# Mutating a minibinder against a STAS domain-containing protein

The target is a STAS domain-containing protein from unclassified Bacteroidota.

Target sequence: MSRTKTITYKGEDIFYMDFSNAKDRQEVSDVMKDSIAYIRNQPLGSVMALTNMENIFFNMDIKDDFQHFIKDNKPYIKTSSLFGLSGLARILFNGLMKITGRDIRSYETMIDAQEFLLKRN

Starting binder sequence: MTQKEYDETEAFIRKNYSTLEQRLDYIEDKWGGAANRVMDLIDEADENIEDGRKLKKKLIKELAELVDIILELIARVRKN

Co-folded model of the target and the binder:
């Protein structure tokens, strides 16, 4: 089951990462591993990233894994947005963004997150 | 928070809320609410010049502590 893929939206290639409904650290890690394999092979500053975070599970290990993942991918990212966070997961992720100094925009829906990526292109 | 404070908080949550969803909602209201207030203060600090940078450093520490509290309490209430 593919959790990562390139999608085309209004003529632009977007790298899609699907962390939705991940139930444990291993499922999160598997998506991260596939994402790193793609992202780190792209030119610096070139990746338009779209992340699905619906019903994601957080614990200390997963929070730490996301901190590392976001930091290490930063040089390759042109623009990034995510969608689907709610409740505690949204608060935790927003906190993580402030703590790490990142400004990944969060939207309720996939369409809104995609539109943001096109505006920043 | 100390280990004793975590234990007392967990016991309070389990006593007063019977479902996982209710327990997570309480954590969101109390500790998530505090985290949101700190994030708002960080935004206000960023609008200032030099004094805001010093305040932001203090508030980032506070936010990191709140994130840890939230994650620890979630882990505790998810245990059977």
């Amino acid at each position: 089951m593919s959790r990562t893929k390139t999608i085309t939206y209004k003529g632009e290639d977007i790298f899609y990462m699907d962390f939705s409904n991940a139930k444990d650290r291993q499922e999160v890690s598997d998506v991260m591993k596939d994402s790193i394999a793609y992202i780190r092979n792209q030119p610096l500053g070139s990746v338009m990233a779209l992340t699905n975070m619906e019903n994601i599970f957080f614990n200390m290990d997963i929070k730490d894994d996301f901190q590392h993942f976001i930091k290490d991918n930063k040089p390759y990212i042109k623009t990034s947005s995510l969608f689907g966070l709610s409740g505690l997961a949204r608060i935790l992720f927003n906190g993580l963004m402030k703590i790490t100094g990142r400004d990944i925009r969060s939207y309720e829906t996939m369409i809104d997150a995609q539109e943001f990526l096109l505006k920043r292109n | 928070m100390t280990q004793k404070e975590y234990d007392e908080t967990e016991a309070f949550i389990r006593k007063n809320y019977s479902t996982l969803e209710q327990r997570l909602d309480y954590i969101e209201d109390k500790w998530g609410g505090a985290a949101n207030r700190v994030m708002d203060l960080i935004d206000e600090a960023d609008e200032n010049i030099e004094d805001g940078r010093k305040l932001k450093k203090k508030l980032i520490k506070e936010l990191a502590e709140l994130v840890d509290i939230i994650l620890e309490l979630i882990a505790r209430v998810r245990k059977n």

All structures and binding effects here come from computation rather than measurement.

## 1. Lys57Ala and Glu62Arg

Lys57 and Glu62, in the binder's third helix, have no steady contact with the target. Together, Lys57Ala and Glu62Arg are predicted to make the binder much stickier, and both are carried forward. Neither new residue engages the target, so direct contacts do not explain the gain.

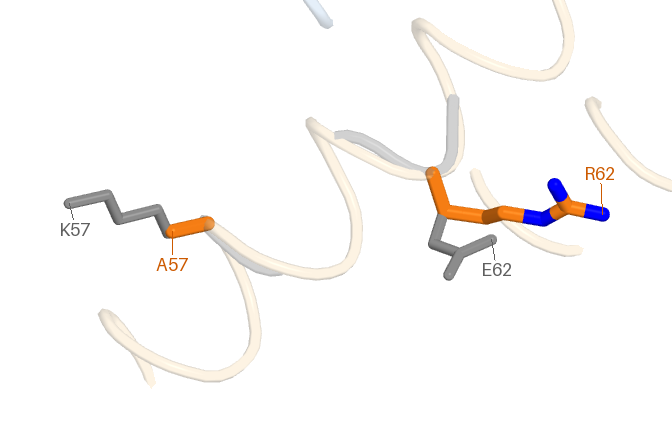
Lys57Ala and Glu62Arg, with old side chains gray and new ones orange; target residues, blue in these close-ups, are too distant to appear here. Each close-up shows one of several predicted models, with close polar atoms joined by dashes; the text counts only contacts that most of the models share.

## 2. Ile60Pro and Leu71Gln

In the binder's third helix, Ile60 rests against target Lys98 and Ile99, while Leu71 nestles among target Phe58, Asn59, Met60, Lys63 and Leu92. The predicted consequence of Ile60Pro with Leu71Gln is greatly weakened binding, so both are dropped. No reliable bound arrangement emerges. Proline may disrupt the helix, and polar glutamine may suit the largely greasy site poorly.

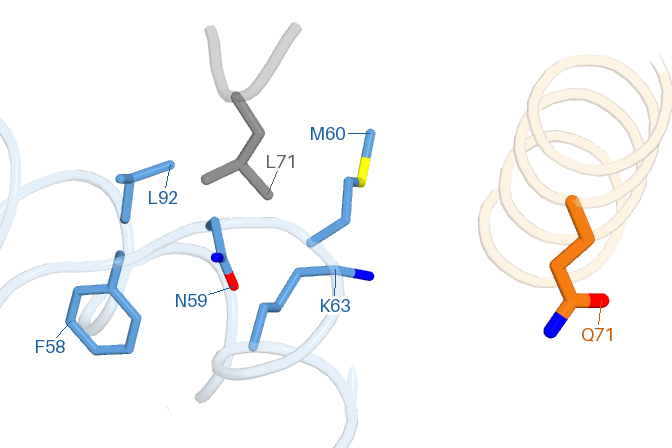
Leu71Gln, laid onto the earlier design's pose, with target Phe58, Asn59, Met60, Lys63 and Leu92.

## 3. Asn36Gln and Met39Ile

In the binder's second helix, Asn36 meets target Ile91, and Met39 lies across target Asn94, Gly95 and Lys98. The computed verdict on Asn36Gln with Met39Ile is an impaired binder, which is set aside. Gln36 only grazes target Arg90 and Ile91, Ile39 misses Lys98, and binder Leu24 loses target Leu88. Shorter, branched isoleucine may lack methionine's reach, though either mutation could be responsible.

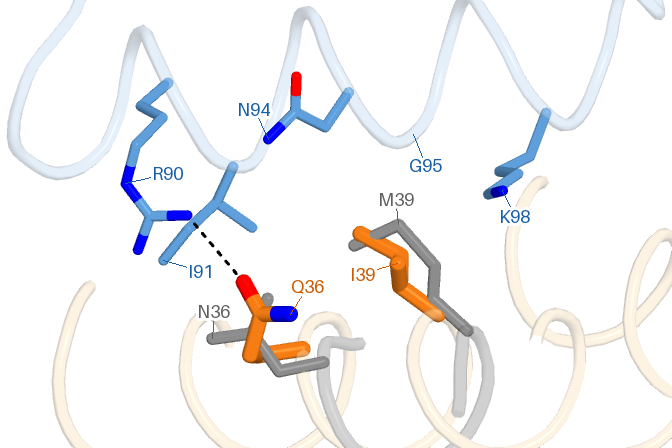
Met39Ile and Asn36Gln with target Arg90, Ile91, Asn94, Gly95 and Lys98.

## 4. Ala64Ser and Ile70Val

Binder Ala64 and Ile70, in the third helix, touch target Ile99 and Leu92, respectively. Relative to the best design so far, Ala64Ser with Ile70Val is expected to bind far worse and is discarded. Ser64 hardly reaches Ile99, while Val70 still meets Leu92. Adding a hydroxyl and removing a carbon may both erode hydrophobic packing.

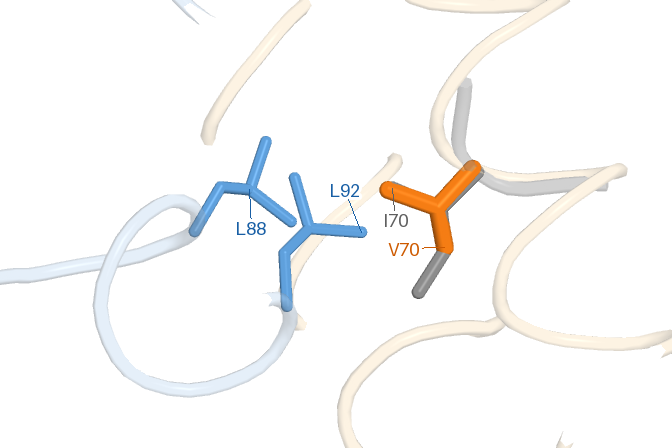
Ile70Val with target Leu88 and Leu92.

## 5. Ala35Lys and Leu71Trp

Ala35, in the binder's second helix, brushes target Ile91, and binder Leu71 occupies its site between target Phe58 and Leu92. Ala35Lys and Leu71Trp render the binder much less sticky in the prediction, and neither is kept. The model finds no convincing placement on the target. Both side chains grow considerably, so crowding at either position is plausible.

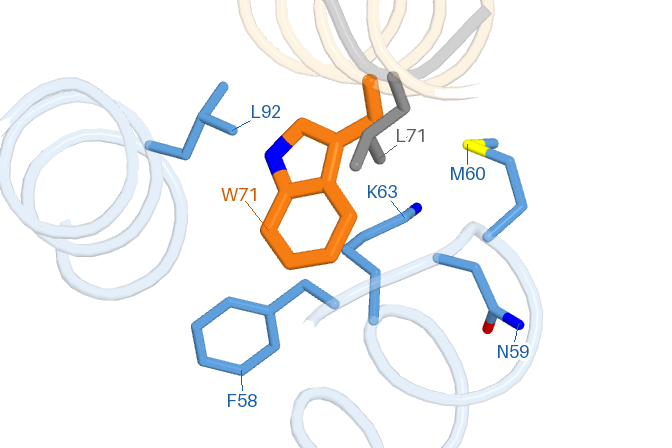
Leu71Trp with target Phe58, Asn59, Met60, Lys63 and Leu92.

## 6. Ile60Tyr and Ile74Leu

Along the binder's third helix, Ile60 contacts target Lys98 and Ile99, and Ile74 contacts target Leu88. Ile60Tyr with Ile74Leu results in weaker predicted binding and is not retained. Leu74 keeps Leu88, but Tyr60 holds only Lys98. Binder Leu24 and Ile27 also lose Leu88, and binder Ala64 loses Ile99, suggesting that the new shapes shift how both helices sit.

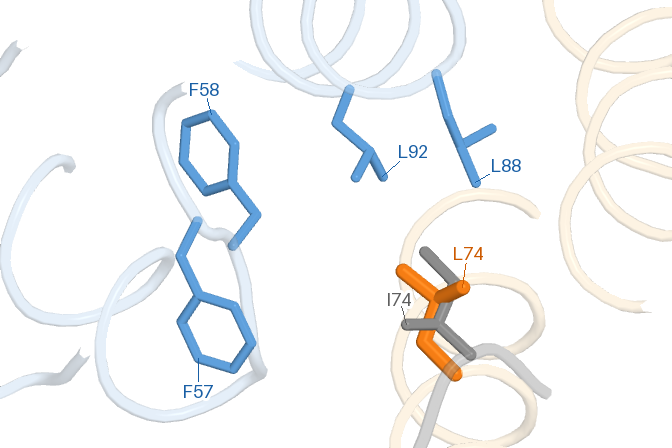
Ile74Leu with target Phe57, Phe58, Leu88 and Leu92.

## 7. Ala64Tyr

Binder Ala64 presents just a methyl group to target Ile99. The Ala64Tyr variant is judged a poorer binder by the prediction, so alanine stays. Tyr64 still touches Ile99, and the contacts alone do not explain the decline. The spot may favor a small, nonpolar side chain, which would also fit the result with serine.

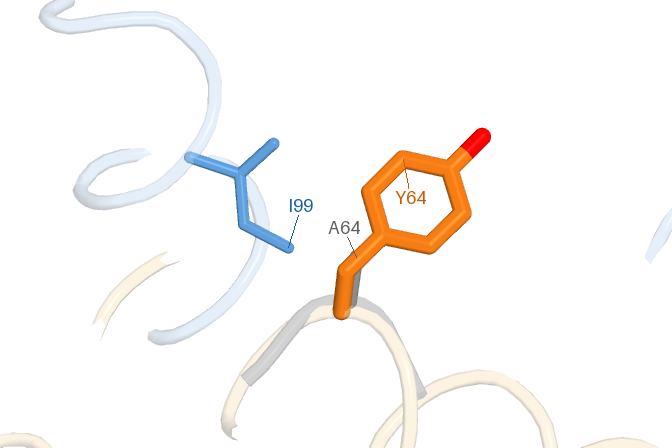
Ala64Tyr with target Ile99.

## 8. Asn36Gln and Ala64Ser

Binder Asn36 and Ala64 lie against target Ile91 and Ile99, respectively. Compared with the best design so far, Asn36Gln with Ala64Ser is expected to bind worse and is left behind. Gln36 has no lasting target contact, and Ser64 again only skims Ile99. Both contacts fade as in the earlier pairings, but neither mutation has been tested alone.

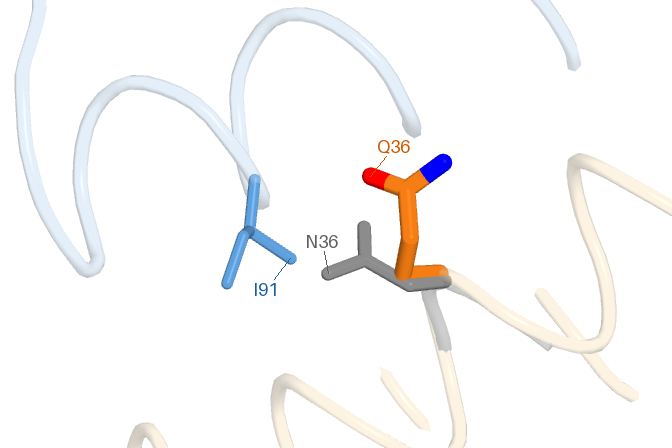
Asn36Gln with target Ile91.

## 9. Arg23Gln

Arg23, in the binder's second helix, makes no steady target contact. Arg23Gln makes the binder stickier in the model and joins the best design so far. Gln23 also stays clear of the target. Removing a positive charge might help at a distance, but the contacts offer no explanation.

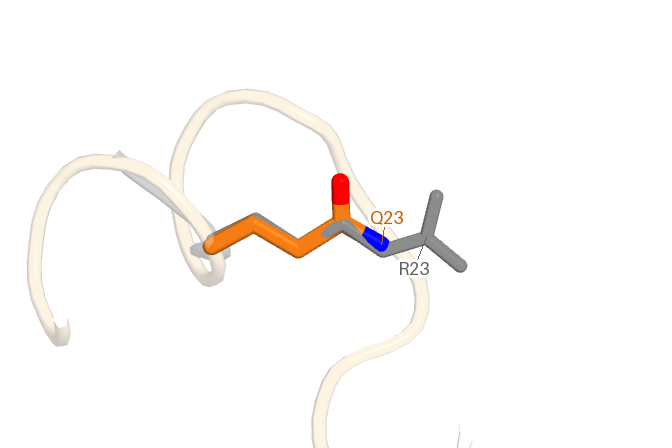
Arg23Gln, with no target residue near enough to draw.

## 10. Leu24Phe and Gly32Asp

In the binder's second helix, Leu24 leans on target Leu88, and Gly32 lightly touches target Ile91. The computed effect of Leu24Phe with Gly32Asp is sharply weakened binding, and the pair is rejected. No dependable complex is modelled. Phenylalanine may crowd Leu88, or aspartate may force a charge against hydrophobic Ile91.

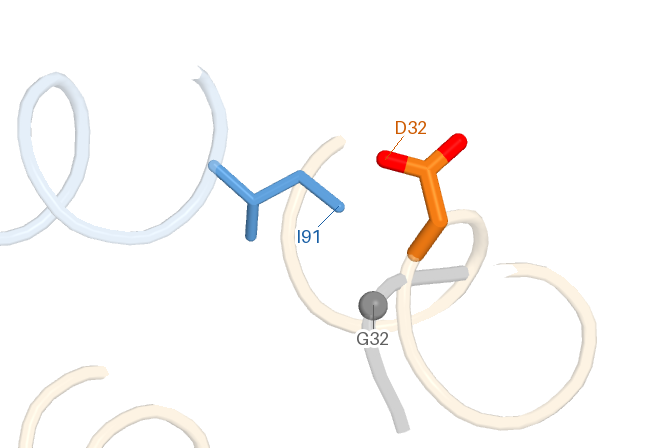
Gly32Asp with target Ile91.

## 11. Leu20Ala and Glu50Pro

Neither Leu20, in the binder's second helix, nor Glu50, early in its third, steadily contacts the target. The predicted verdict on Leu20Ala with Glu50Pro is an improved binder, and both are carried forward. The new residues remain off the interface, but binder Ile42 regains a contact with target Lys98 that it had at the start. Proline often suits the beginning of a helix and may steady this one, though the two effects cannot be separated.

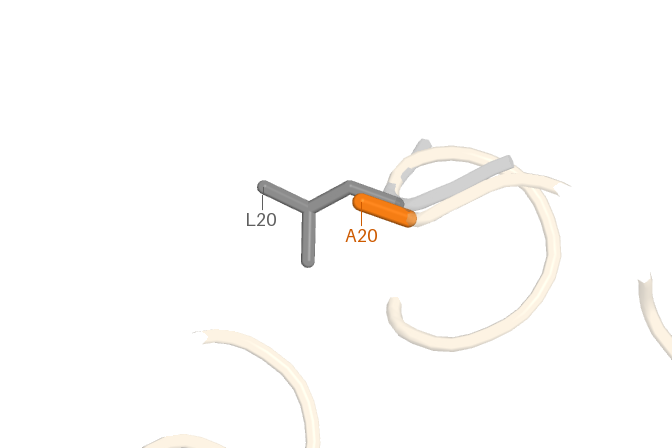
Leu20Ala, with no target residue close enough to show.

## 12. Leu71Tyr

Binder Leu71 touches target Phe58, Asn59, Met60, Lys63 and Leu92. Against the best design so far, Leu71Tyr is predicted to bind far worse, so leucine remains. Tyr71 loses Phe58 and Asn59, while binder Ile42, Ile60 and Asp68 part from target Lys98, Ile99 and Met60, respectively. Together with the glutamine and tryptophan variants, this suggests a site that needs leucine's compact, nonpolar shape.

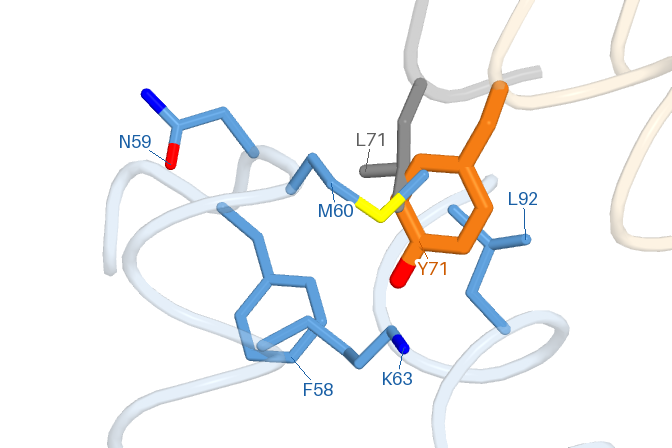
Leu71Tyr with target Phe58, Asn59, Met60, Lys63 and Leu92.

## 13. Ala35Pro

Binder Ala35 makes only glancing contact with target Ile91. Ala35Pro leaves the binder less sticky by prediction and is dropped. Pro35 sits more fully against Ile91, but binder Asp68 loses a salt bridge to target Lys63 present in the best design so far. Proline may distort the second helix, offsetting the closer local contact.

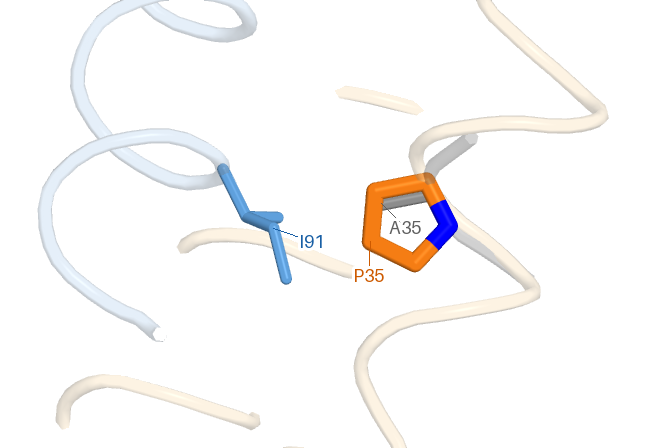
Ala35Pro with target Ile91.

## 14. Ala45Val

Ala45 lies in the loop between the binder's second and third helices, without steady target contact. The expected consequence of Ala45Val is roughly preserved binding, and it is not adopted. Val45 does not engage the target either, so its extra bulk presumably has little to act on.

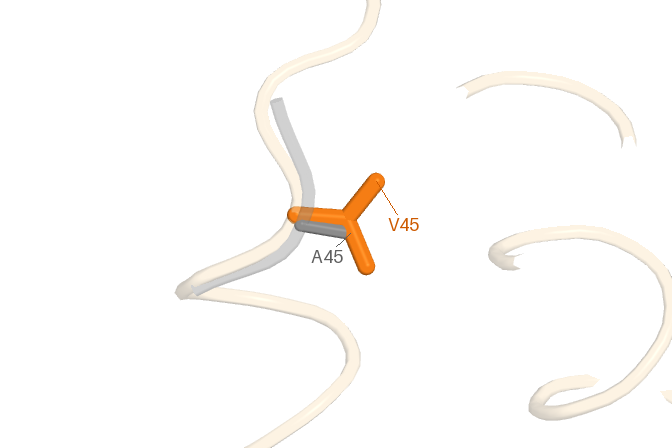
Ala45Val, with no target residue within drawing range.

## 15. Ala34Lys and Leu41Ala

Ala34 and Leu41, in the binder's second helix, have no persistent target contacts. The computed verdict on Ala34Lys with Leu41Ala is a roughly equivalent binder, and the best design so far stands. Both replacements stay off the interface and suit helices, which may explain why they are tolerated.

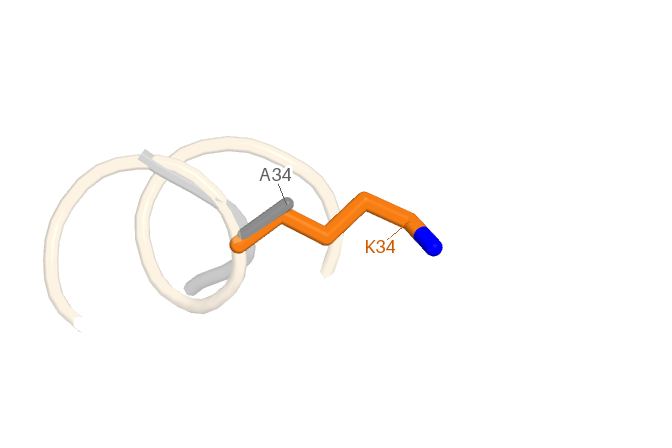
Ala34Lys, with no target residue nearby to draw.

## 16. Leu63Tyr and Asp68Glu

In the binder's third helix, Leu63 lies against target Gly95, Lys98 and Ile99, while Asp68 touches target Met60 and forms a salt bridge with target Lys63. Relative to the best design so far, Leu63Tyr with Asp68Glu is expected to bind far worse and is discarded.

Tyr63 keeps Gly95, touches target Ile91 and hydrogen-bonds to its backbone, but loses Lys98 and Ile99. Glu68 keeps Met60 without the salt bridge. Binder Met39 and Ile60 also lose target Gly95 and Ile99, respectively. The new hydrogen bond apparently cannot repay these losses.

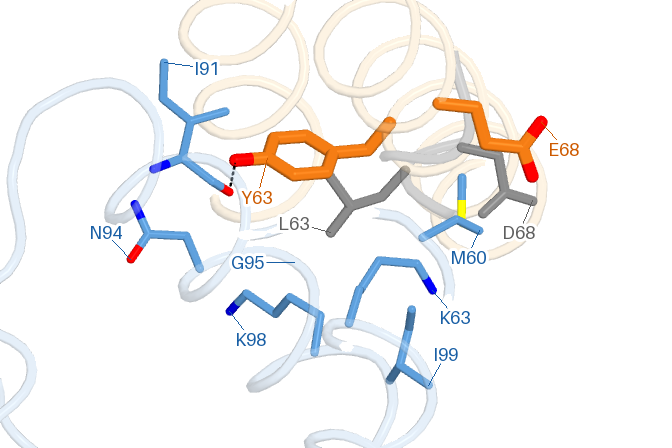
Leu63Tyr and Asp68Glu with target Met60, Lys63, Ile91, Asn94, Gly95, Lys98 and Ile99.

## The final design

The best design overall comes from step 11 and carries Leu20Ala, Arg23Gln, Glu50Pro, Lys57Ala and Glu62Arg. It is predicted to bind far better than the starting design, with a confidently modelled interface.

Final binder sequence: MTQKEYDETEAFIRKNYSTAEQQLDYIEDKWGGAANRVMDLIDEADENIPDGRKLKAKLIKRLAELVDIILELIARVRKN

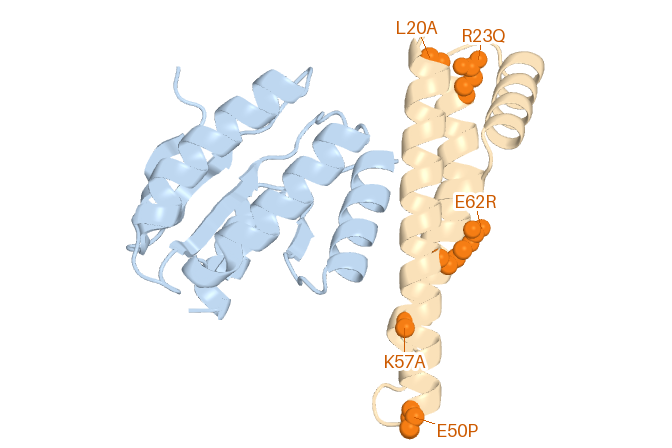
The final complex, with the target pale blue, the binder pale orange and side chains that differ from the start as orange spheres.

## What this target wants from a binder

The predictions favor aliphatic side chains on two binder helices. Leu71 fits among target Phe58, Asn59, Met60, Lys63 and Leu92. Binder Leu24, Ile27 and Ile74 cover target Leu88, while binder Val67 and Ile70 cover target Leu92. Binder Ile60, Leu63 and the small Ala64 meet target Ile99, and flexible binder Met39 spans target Asn94 to Lys98, the latter also touched by binder Ile42.

Charged residues complete the modelled interface. Binder Asp43 and Asp68 pair with target Lys98 and Lys63, respectively. Binder Glu28 lies against target Gly87, Leu88 and Ile91, and binder Arg78 against target Phe57.

The clearest changes to avoid in the binder are tyrosine at 64 or 71 and proline at 35, each tested alone. Paired mutations also caution against added bulk or polarity elsewhere on the contact face. The predictions favor preserving that face and exploring outside it, where every retained mutation lies.